Mutations in a minibinder against an ArsR family regulator

The target was an ArsR family transcriptional regulator from Caulobacteraceae.

Target sequence: MRPGGTPSMPQTALKTPNFLAAANTESSIDQKRLVARLGARWFLQGLTLVKTFGGGDILDGLILLAVTDANTRHLNGPDGRYQSSSDIPPNDARRPVSVYVVARELGVSYETARRHVQRLIKAGKIERVEDGVVVPDAVFAEYEIQGLTAKNYSNTRRFLDQLRDVGVI

Starting binder sequence: DDDEINEILDMIMEILKMIAKSTPEDFEEIEKKLEKLKKKYEKFSPKDPFGLLELLVQKVIALFDIVKEPGKES

Modelled complex:
């Protein structure tokens, strides 16, 4: 679980000419088709993972993702309280979100969000608490068993590696 | 409402799969499916006031426009 080593930077900055700048002066049009295909694959795989989060329903998956993001957004900052030496674990720090906020942030009607949240509560994937809804710890544990976090990371890493291989980044 | 949203999302996923693997021989079929998607979304659009599906449909259209005409005339 703990990182095995410190990230290191390549030590070639002083020796490496800026060939990428020169190459990029002619690149944009011929590479655009390839980048669009790679982006389409990345987007498709992302939506496939969302469908899996939703148990085969994409909209349920989008609701779950929106609730998860809202519950954990405060933990993503570099100066977040739970990234200091405090002992408060991230799972105990999930902040509830109202269904109104979920609907607005996702871009669906309140009634659509309400119905899907109710369905997800009944399925045990969302829990109602005093100040809104949360995704419970058991759901995160199930995602780890299914490897969904690893699949999301691999999808994004593959996309970035492919862009690097063709010289776009 | 919910069924229409999911149908549009399923159409988006199908079209993305086709775009990702496309060659020029596929472009006519992809255009036909995009036209159906646009038509389906236009009928739904009064129910999409916050723009979730509009954004996603626009992304699919933009990806195919680039694949079809990346700055070279074909």
């Amino acid at each position: 679980m703990r990182p095995g080593g410190t990230p290191s930077m390549p030590q070639t900055a002083l020796k490496t000419p800026n060939f990428l700048a020169a190459a990029n002066t002619e690149s944009s049009i011929d590479q655009k088709r390839l980048v669009a295909r790679l982006g389409a694959r990345w987007f498709l795989q992302g939506l496939t993972l969302v469908k899996t989060f939703g148990g085969g329903d994409i909209l349920d998956g989008l609701i779950l993702l929106a609730v998860t993001d809202a519950n954990t957004r405060h933990l993503n900052g570099p100066d977040g309280r739970y990234q200091s030496s405090s002992d408060i674990p991230p799972n105990d720090a999930r902040r509830p979100v109202s269904v109104y906020v979920v609907a607005r942030e996702l871009g669906v009607s309140y009634e659509t969000a309400r119905r899907h949240v109710q369905r997800l509560i009944k399925a045990g994937k969302i829990e109602r608490v005093e100040d809104g809804v949360v995704v419970p710890d058991a759901v995160f544990a199930e995602y780890e068993i299914q490897g969904l976090t690893a699949k999301n990371y691999s999808n994004t890493r593959r996309f970035l590696d492919q862009l690097r291989d063709v010289g776009v980044i | 409402d919910d069924d229409e949203i999911n149908e549009i999302l399923d159409m988006i996923m199908e079209i993305l799969k086709m775009i990702a693997k496309s060659t020029p021989e596929d472009f006519e079929e992809i255009e036909k499916k995009l036209e159906k998607l646009k038509k389906k979304y236009e009928k739904f659009s009064p129910k999409d006031p916050f723009g979730l599906l509009e954004l996603l449909v626009q992304k699919v259209i933009a990806l195919f426009d680039i694949v079809k005409e990346p700055g070279k005339e074909s």

None of these binders was made or assayed, so every structure and binding effect here is a prediction.

The first step put serine in place of Ala20 and lysine in place of Gly51. Predicted affinity increased, and this became the working design. Ser20, in the binder's first helix, rested on target Ala40 and Arg41 as alanine had. Lys51, in its third helix, packed against target Gly107 and made a backbone-to-backbone hydrogen bond there, where glycine had hardly reached. That closer fit may explain the gain, though neither mutation was tried alone.

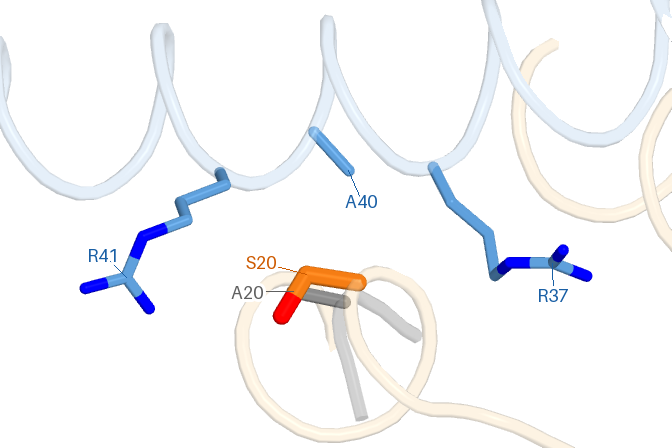
Serine in place of Ala20 near target Arg37, Ala40 and Arg41, with the old side chain gray, the new one orange and target residues blue. Here and below, any dashes link polar atoms that lie close in one sampled model; the discussion ignores those that don't recur across predictions.

Next came leucine in place of Ile66, alanine in place of Val67 and glycine in place of Pro70, all in the third helix. The variant outperformed the working design in silico and replaced it. Leu66 kept isoleucine's contacts with target Lys32 and Ala36 and added Val35, a suitable nonpolar partner. Ala67 and Gly70 largely withdrew from the target, giving up a backbone hydrogen bond to its Arg33, so leucine's reach may have outweighed those losses.

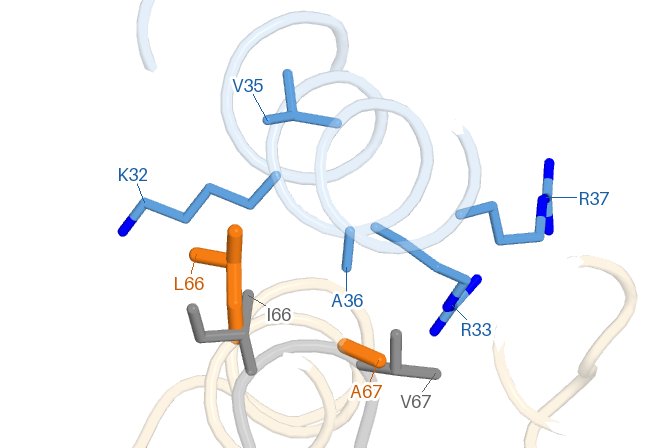
Leucine in place of Ile66 and alanine in place of Val67, with target Lys32, Arg33, Val35, Ala36 and Arg37.

Glutamate in place of Asp2, histidine in place of Leu16 and isoleucine in place of Leu63 were together predicted to be strongly deleterious. No reliable binding arrangement emerged. Asp2 had formed a salt bridge with target Arg115 and a hydrogen bond to His116. Leu16 had lain on target Ala40, Phe43 and Leu44, and Leu63 on Gly39 and Ala40. A polar histidine plausibly suited that hydrophobic patch poorly, but any of the mutations could have contributed.

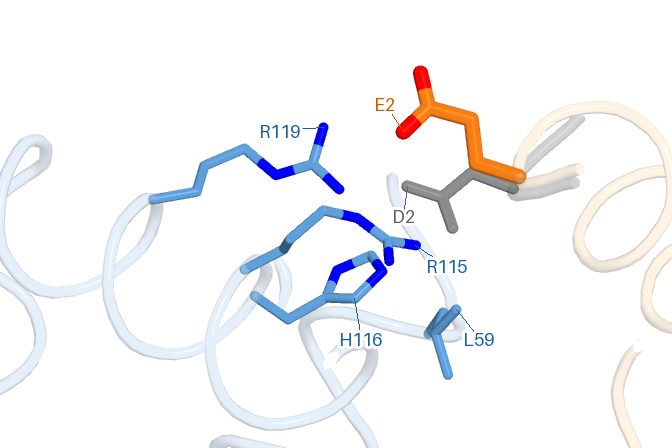
Glutamate in place of Asp2, overlaid on the earlier design's pose near target Arg115, His116 and Arg119.

With tyrosine in place of Ser20 and aspartate in place of Glu69, predicted affinity decreased sharply. Tyr20 left target Ala40, stayed on Arg41 and made a backbone hydrogen bond to Arg37, while binder Ser22 lost its own bond to that arginine. Position 69 was marginal before and after, and binder Glu73 lost its salt bridge to target Lys32. The ring may have been awkward here, but the contacts did not explain so large a drop.

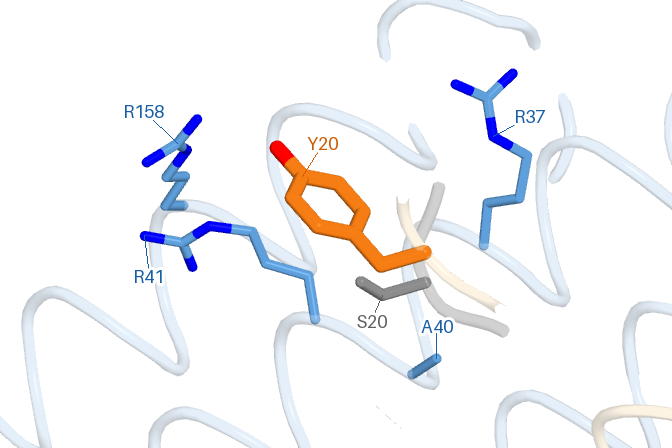
Tyrosine in place of Ser20, with target Arg37, Ala40, Arg41 and Arg158.

The fifth step combined arginine in place of Leu56, isoleucine in place of Leu66 and methionine in place of Glu69. It badly underperformed in silico, and the complex could not be modelled with confidence. Leu56 had packed on target Phe43, so a charge at this nonpolar contact was a likely cost. Isoleucine at 66 had been compatible with the starting complex, and Glu69 had only grazed target Lys32.

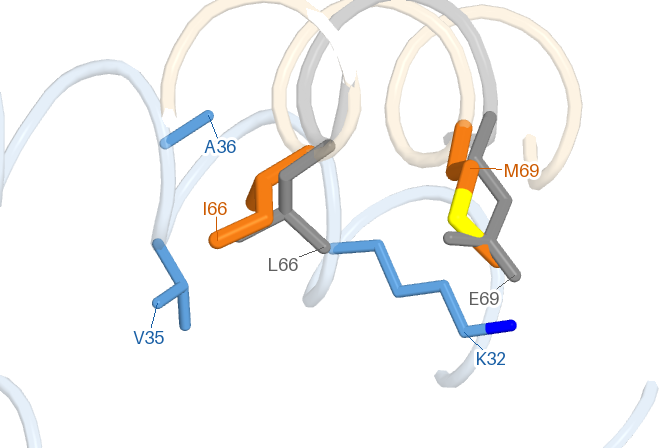
Isoleucine in place of Leu66 and methionine in place of Glu69, overlaid on the earlier design's pose near target Lys32, Val35 and Ala36.

Glutamine in place of Asp2 and valine in place of Lys17 greatly decreased predicted affinity. The binder's placement was again uncertain. Glutamine lacked the charge that had paired with target Arg115. Valine, shorter and less at home in a helix, may have been a poor substitute for the lysine stem that lay on target Leu44.

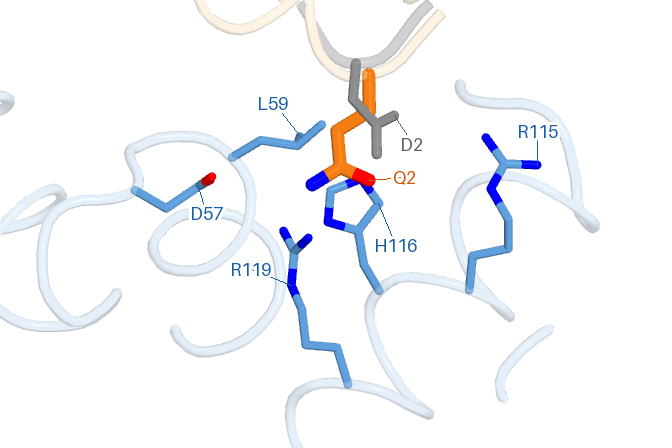
Glutamine in place of Asp2, with target Asp57, Leu59, Arg115, His116 and Arg119.

Serine in place of Asn6, paired with histidine in place of Glu73, was predicted to be deleterious. Asn6 had hydrogen bonded to target Asp57, and Glu73, in the binder's tail, had formed a salt bridge with target Lys32. Neither replacement held a lasting contact, probably because serine was too short and histidine had no negative charge.

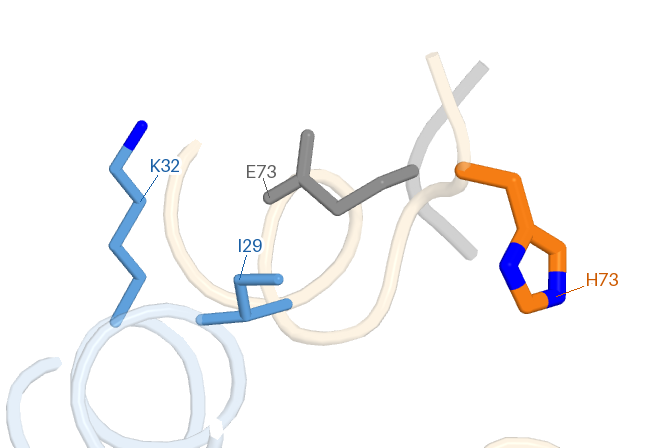
Histidine in place of Glu73, with target Ile29 and Lys32.

Predicted affinity fell steeply with glutamine in place of Leu66 and isoleucine in place of Ala67. Gln66 only brushed target Ala36, abandoning leucine's packing on Lys32 and Val35. Ile67 gained packing on target Arg33 and Ala36 and a backbone hydrogen bond to Arg33, while binder Ser22 and Leu63 lost contacts with target Arg37 and Gly39, respectively. The gains at 67 apparently could not offset a polar residue at 66 and the accompanying shifts.

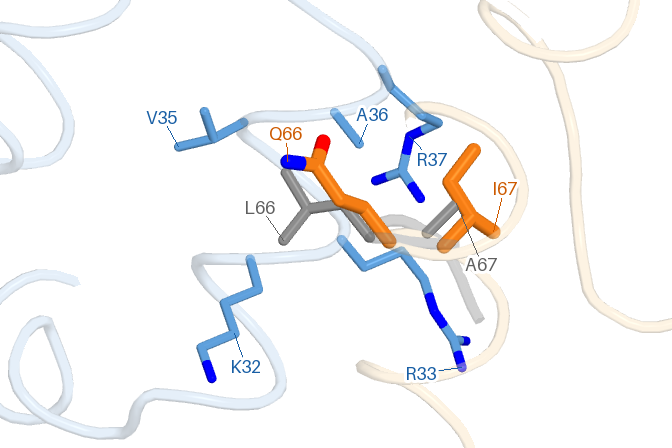
Glutamine in place of Leu66 and isoleucine in place of Ala67, with target Lys32, Arg33, Val35, Ala36 and Arg37.

The ninth step, threonine in place of Ile5, tyrosine in place of Asp48 and asparagine in place of Glu73, underperformed in silico. Thr5 still lay on target Leu59, but offered it less hydrophobic surface. Tyr48, in a binder loop, lost aspartate's hydrogen bond to target Thr112, and Asn73 could not keep the salt bridge to target Lys32. The cost could not be assigned to one mutation.

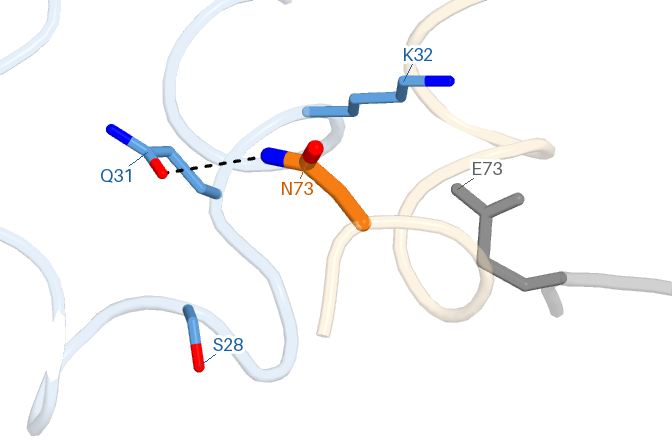
Asparagine in place of Glu73, with the old binder overlaid on the new pose near target Ser28, Gln31 and Lys32.

Glutamate in place of Ser20, tyrosine in place of Phe50 and methionine in place of Lys51 were predicted to be roughly neutral, and were not kept. Glu20 made the same contacts as Tyr20 had. Tyr50 lost phenylalanine's packing on target Leu59 and Val108, and Met51 stayed on target Gly107 without the backbone bond. Binder Asp2, Ile5 and Ser22 also lost contacts. Binder Asp48 may have compensated by packing on target Val108 and hydrogen bonding to Ser109.

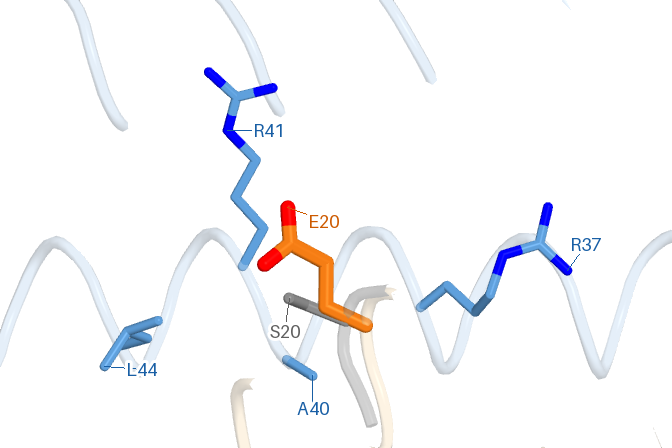
Glutamate in place of Ser20, with target Arg37, Ala40, Arg41 and Leu44.

Phenylalanine in place of Lys17 and valine in place of Lys59 decreased predicted affinity. Position 17 still packed on target Leu44 and position 59 on target Phe43, so the contacts did not account for the result. Making these positions more hydrophobic brought no evident benefit.

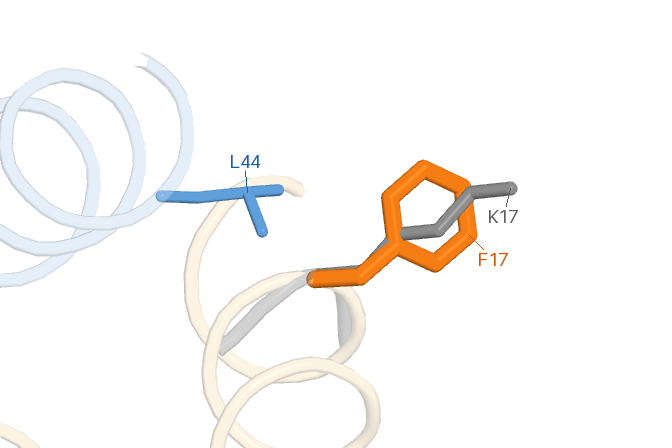
Phenylalanine in place of Lys17, beside target Leu44.

The twelfth step introduced serine in place of Asp2, tryptophan in place of Ser22 and serine in place of Pro49, and was predicted to be highly deleterious. Ser2 kept a hydrogen bond to target His116 but lost the salt bridge to Arg115. Trp22 packed on target Arg37 without the earlier backbone bond, and Ser49 lost proline's faint contact with target Gly107 and Val108. Binder Glu73 also parted from target Lys32. The lost polar interactions probably contributed.

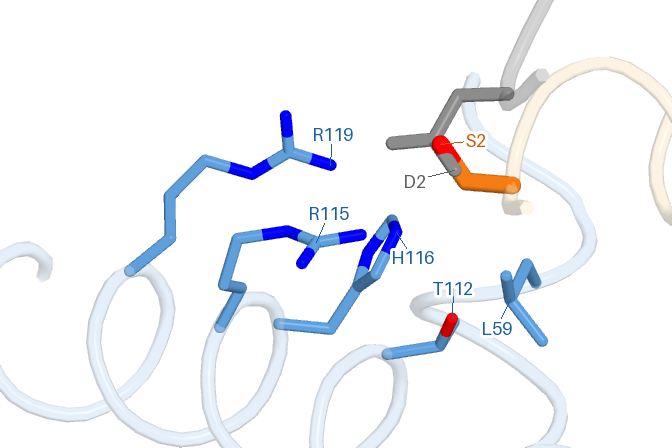
Serine in place of Asp2, with target Thr112, Arg115, His116 and Arg119.

A variant with glutamate in place of Asp2, lysine in place of Leu9 and arginine in place of Ala67 underperformed severely in silico. It yielded no dependable model of the complex. Lys9 put a charge where leucine had packed on target Ile58, and Arg67 put one where alanine had sat near target Arg33. Either could have been unfavorable, leaving the effect of the longer acid at position 2 unresolved.

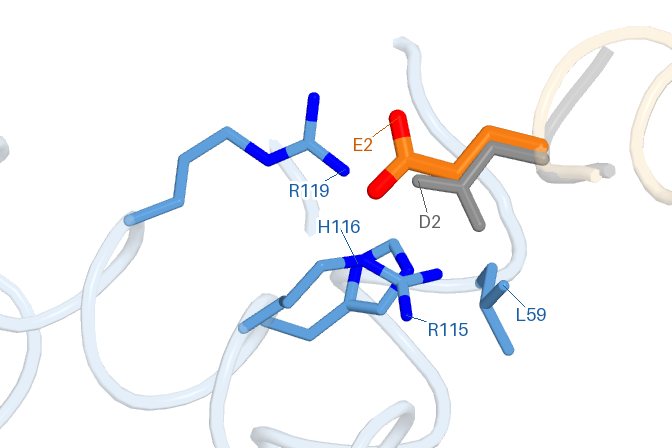
Glutamate in place of Asp2, superimposed on the earlier design's pose beside target Leu59, Arg115, His116 and Arg119.

Asparagine in place of Asp2 and valine in place of Leu66 brought a large decrease in predicted affinity. No convincing bound structure was obtained. Asparagine preserved aspartate's size but removed the charge facing target Arg115, and valine may have been too short to span target Lys32, Val35 and Ala36.

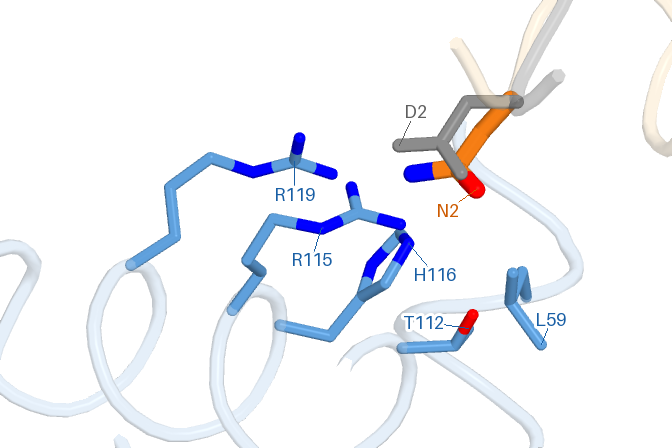
Asparagine in place of Asp2, with target Thr112, Arg115, His116 and Arg119.

Alanine in place of Leu9, tyrosine in place of Phe44 and tyrosine in place of Asp48 were predicted to be strongly beneficial, giving a new working design. Ala9 still touched target Ile58. Binder Asn6 added packing on target Asp57 and a hydrogen bond to the Ile58 backbone, and binder Asp10 regained a salt bridge to target Lys51 that had been lost in the second step. The smaller residue may have let the first helix settle closer. Neither tyrosine made a stable target contact, and Tyr48 had also appeared in a variant that underperformed, so their roles were unclear. The gain came despite losing the salt bridge between binder Glu73 and target Lys32.

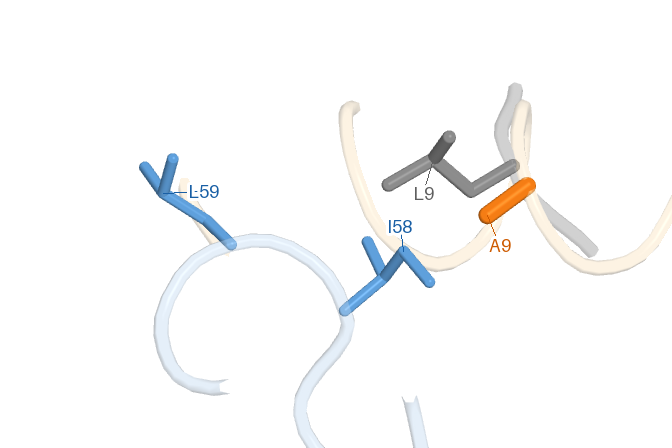
Alanine in place of Leu9, with target Ile58 and Leu59.

Alanine in place of Phe50, valine in place of Leu52 and methionine in place of Lys59 markedly decreased predicted affinity. Phe50 had covered target Leu59, Leu62 and Val108 and made a backbone hydrogen bond with Gly107, whereas alanine only skimmed that loop. Val52 retained the contacts with target Leu62 and Leu106, and Met59 remained on target Phe43. Losing the ring was the likeliest cause, although the earlier Tyr50 variant suggested that its contacts could be compensated.

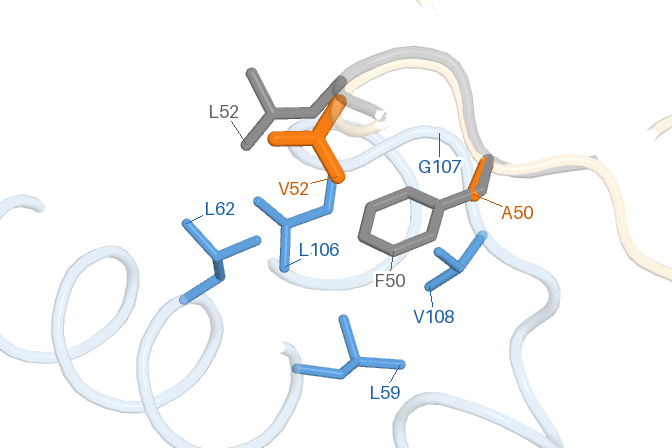
Alanine in place of Phe50 and valine in place of Leu52, with target Leu59, Leu62, Leu106, Gly107 and Val108.

The best design came from the fifteenth step and carried Ala9, Ser20, Tyr44, Tyr48, Lys51, Leu66, Ala67 and Gly70. It far outperformed the starting binder in silico, with a confidently modelled interface.

Final binder sequence: DDDEINEIADMIMEILKMISKSTPEDFEEIEKKLEKLKKKYEKYSPKYPFKLLELLVQKVIALFDLAKEGGKES

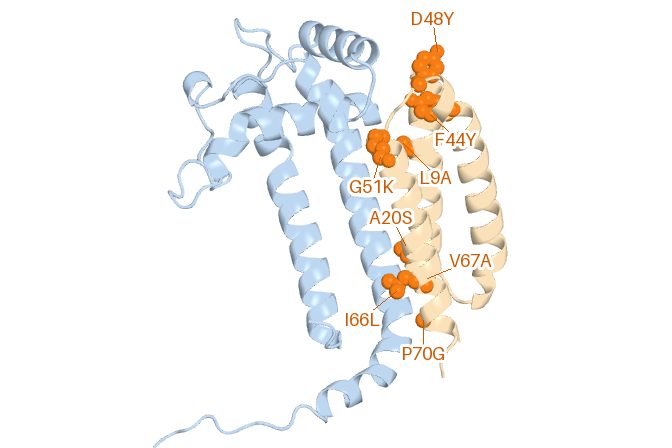
The final complex, with the target pale blue, the binder pale orange and side chains that differ from the start as orange spheres.

Overall, the predictions favored nonpolar coverage of the target helix from Lys32 to Thr48. Binder Met13, Leu16, Ile19, Leu56 and Leu63 supplied it, along with the stems of Lys17 and Lys59 and a leucine at 66 that reached target Val35. On the other side, binder Phe50 and Leu52 covered the patch around target Leu59, Leu62, Leu106 and Val108, while binder residues 50 to 52 made backbone hydrogen bonds with target Leu106 and Gly107. Small residues were favored at binder positions 9, 20 and 67.

The favored polar anchors were binder Asp2 against target Arg115, His116 and Arg119, binder Asn6 against target Asp57 and the Ile58 backbone, and binder Asp10 against target Lys51. Every variant that replaced Asp2, even with glutamate, was predicted to bind much more weakly, though each carried other mutations. With the same caveat, the predictions argued against charged or polar residues at binder positions 9, 16, 56 and 66, against shortening Leu66, and against cutting Phe50 back to alanine.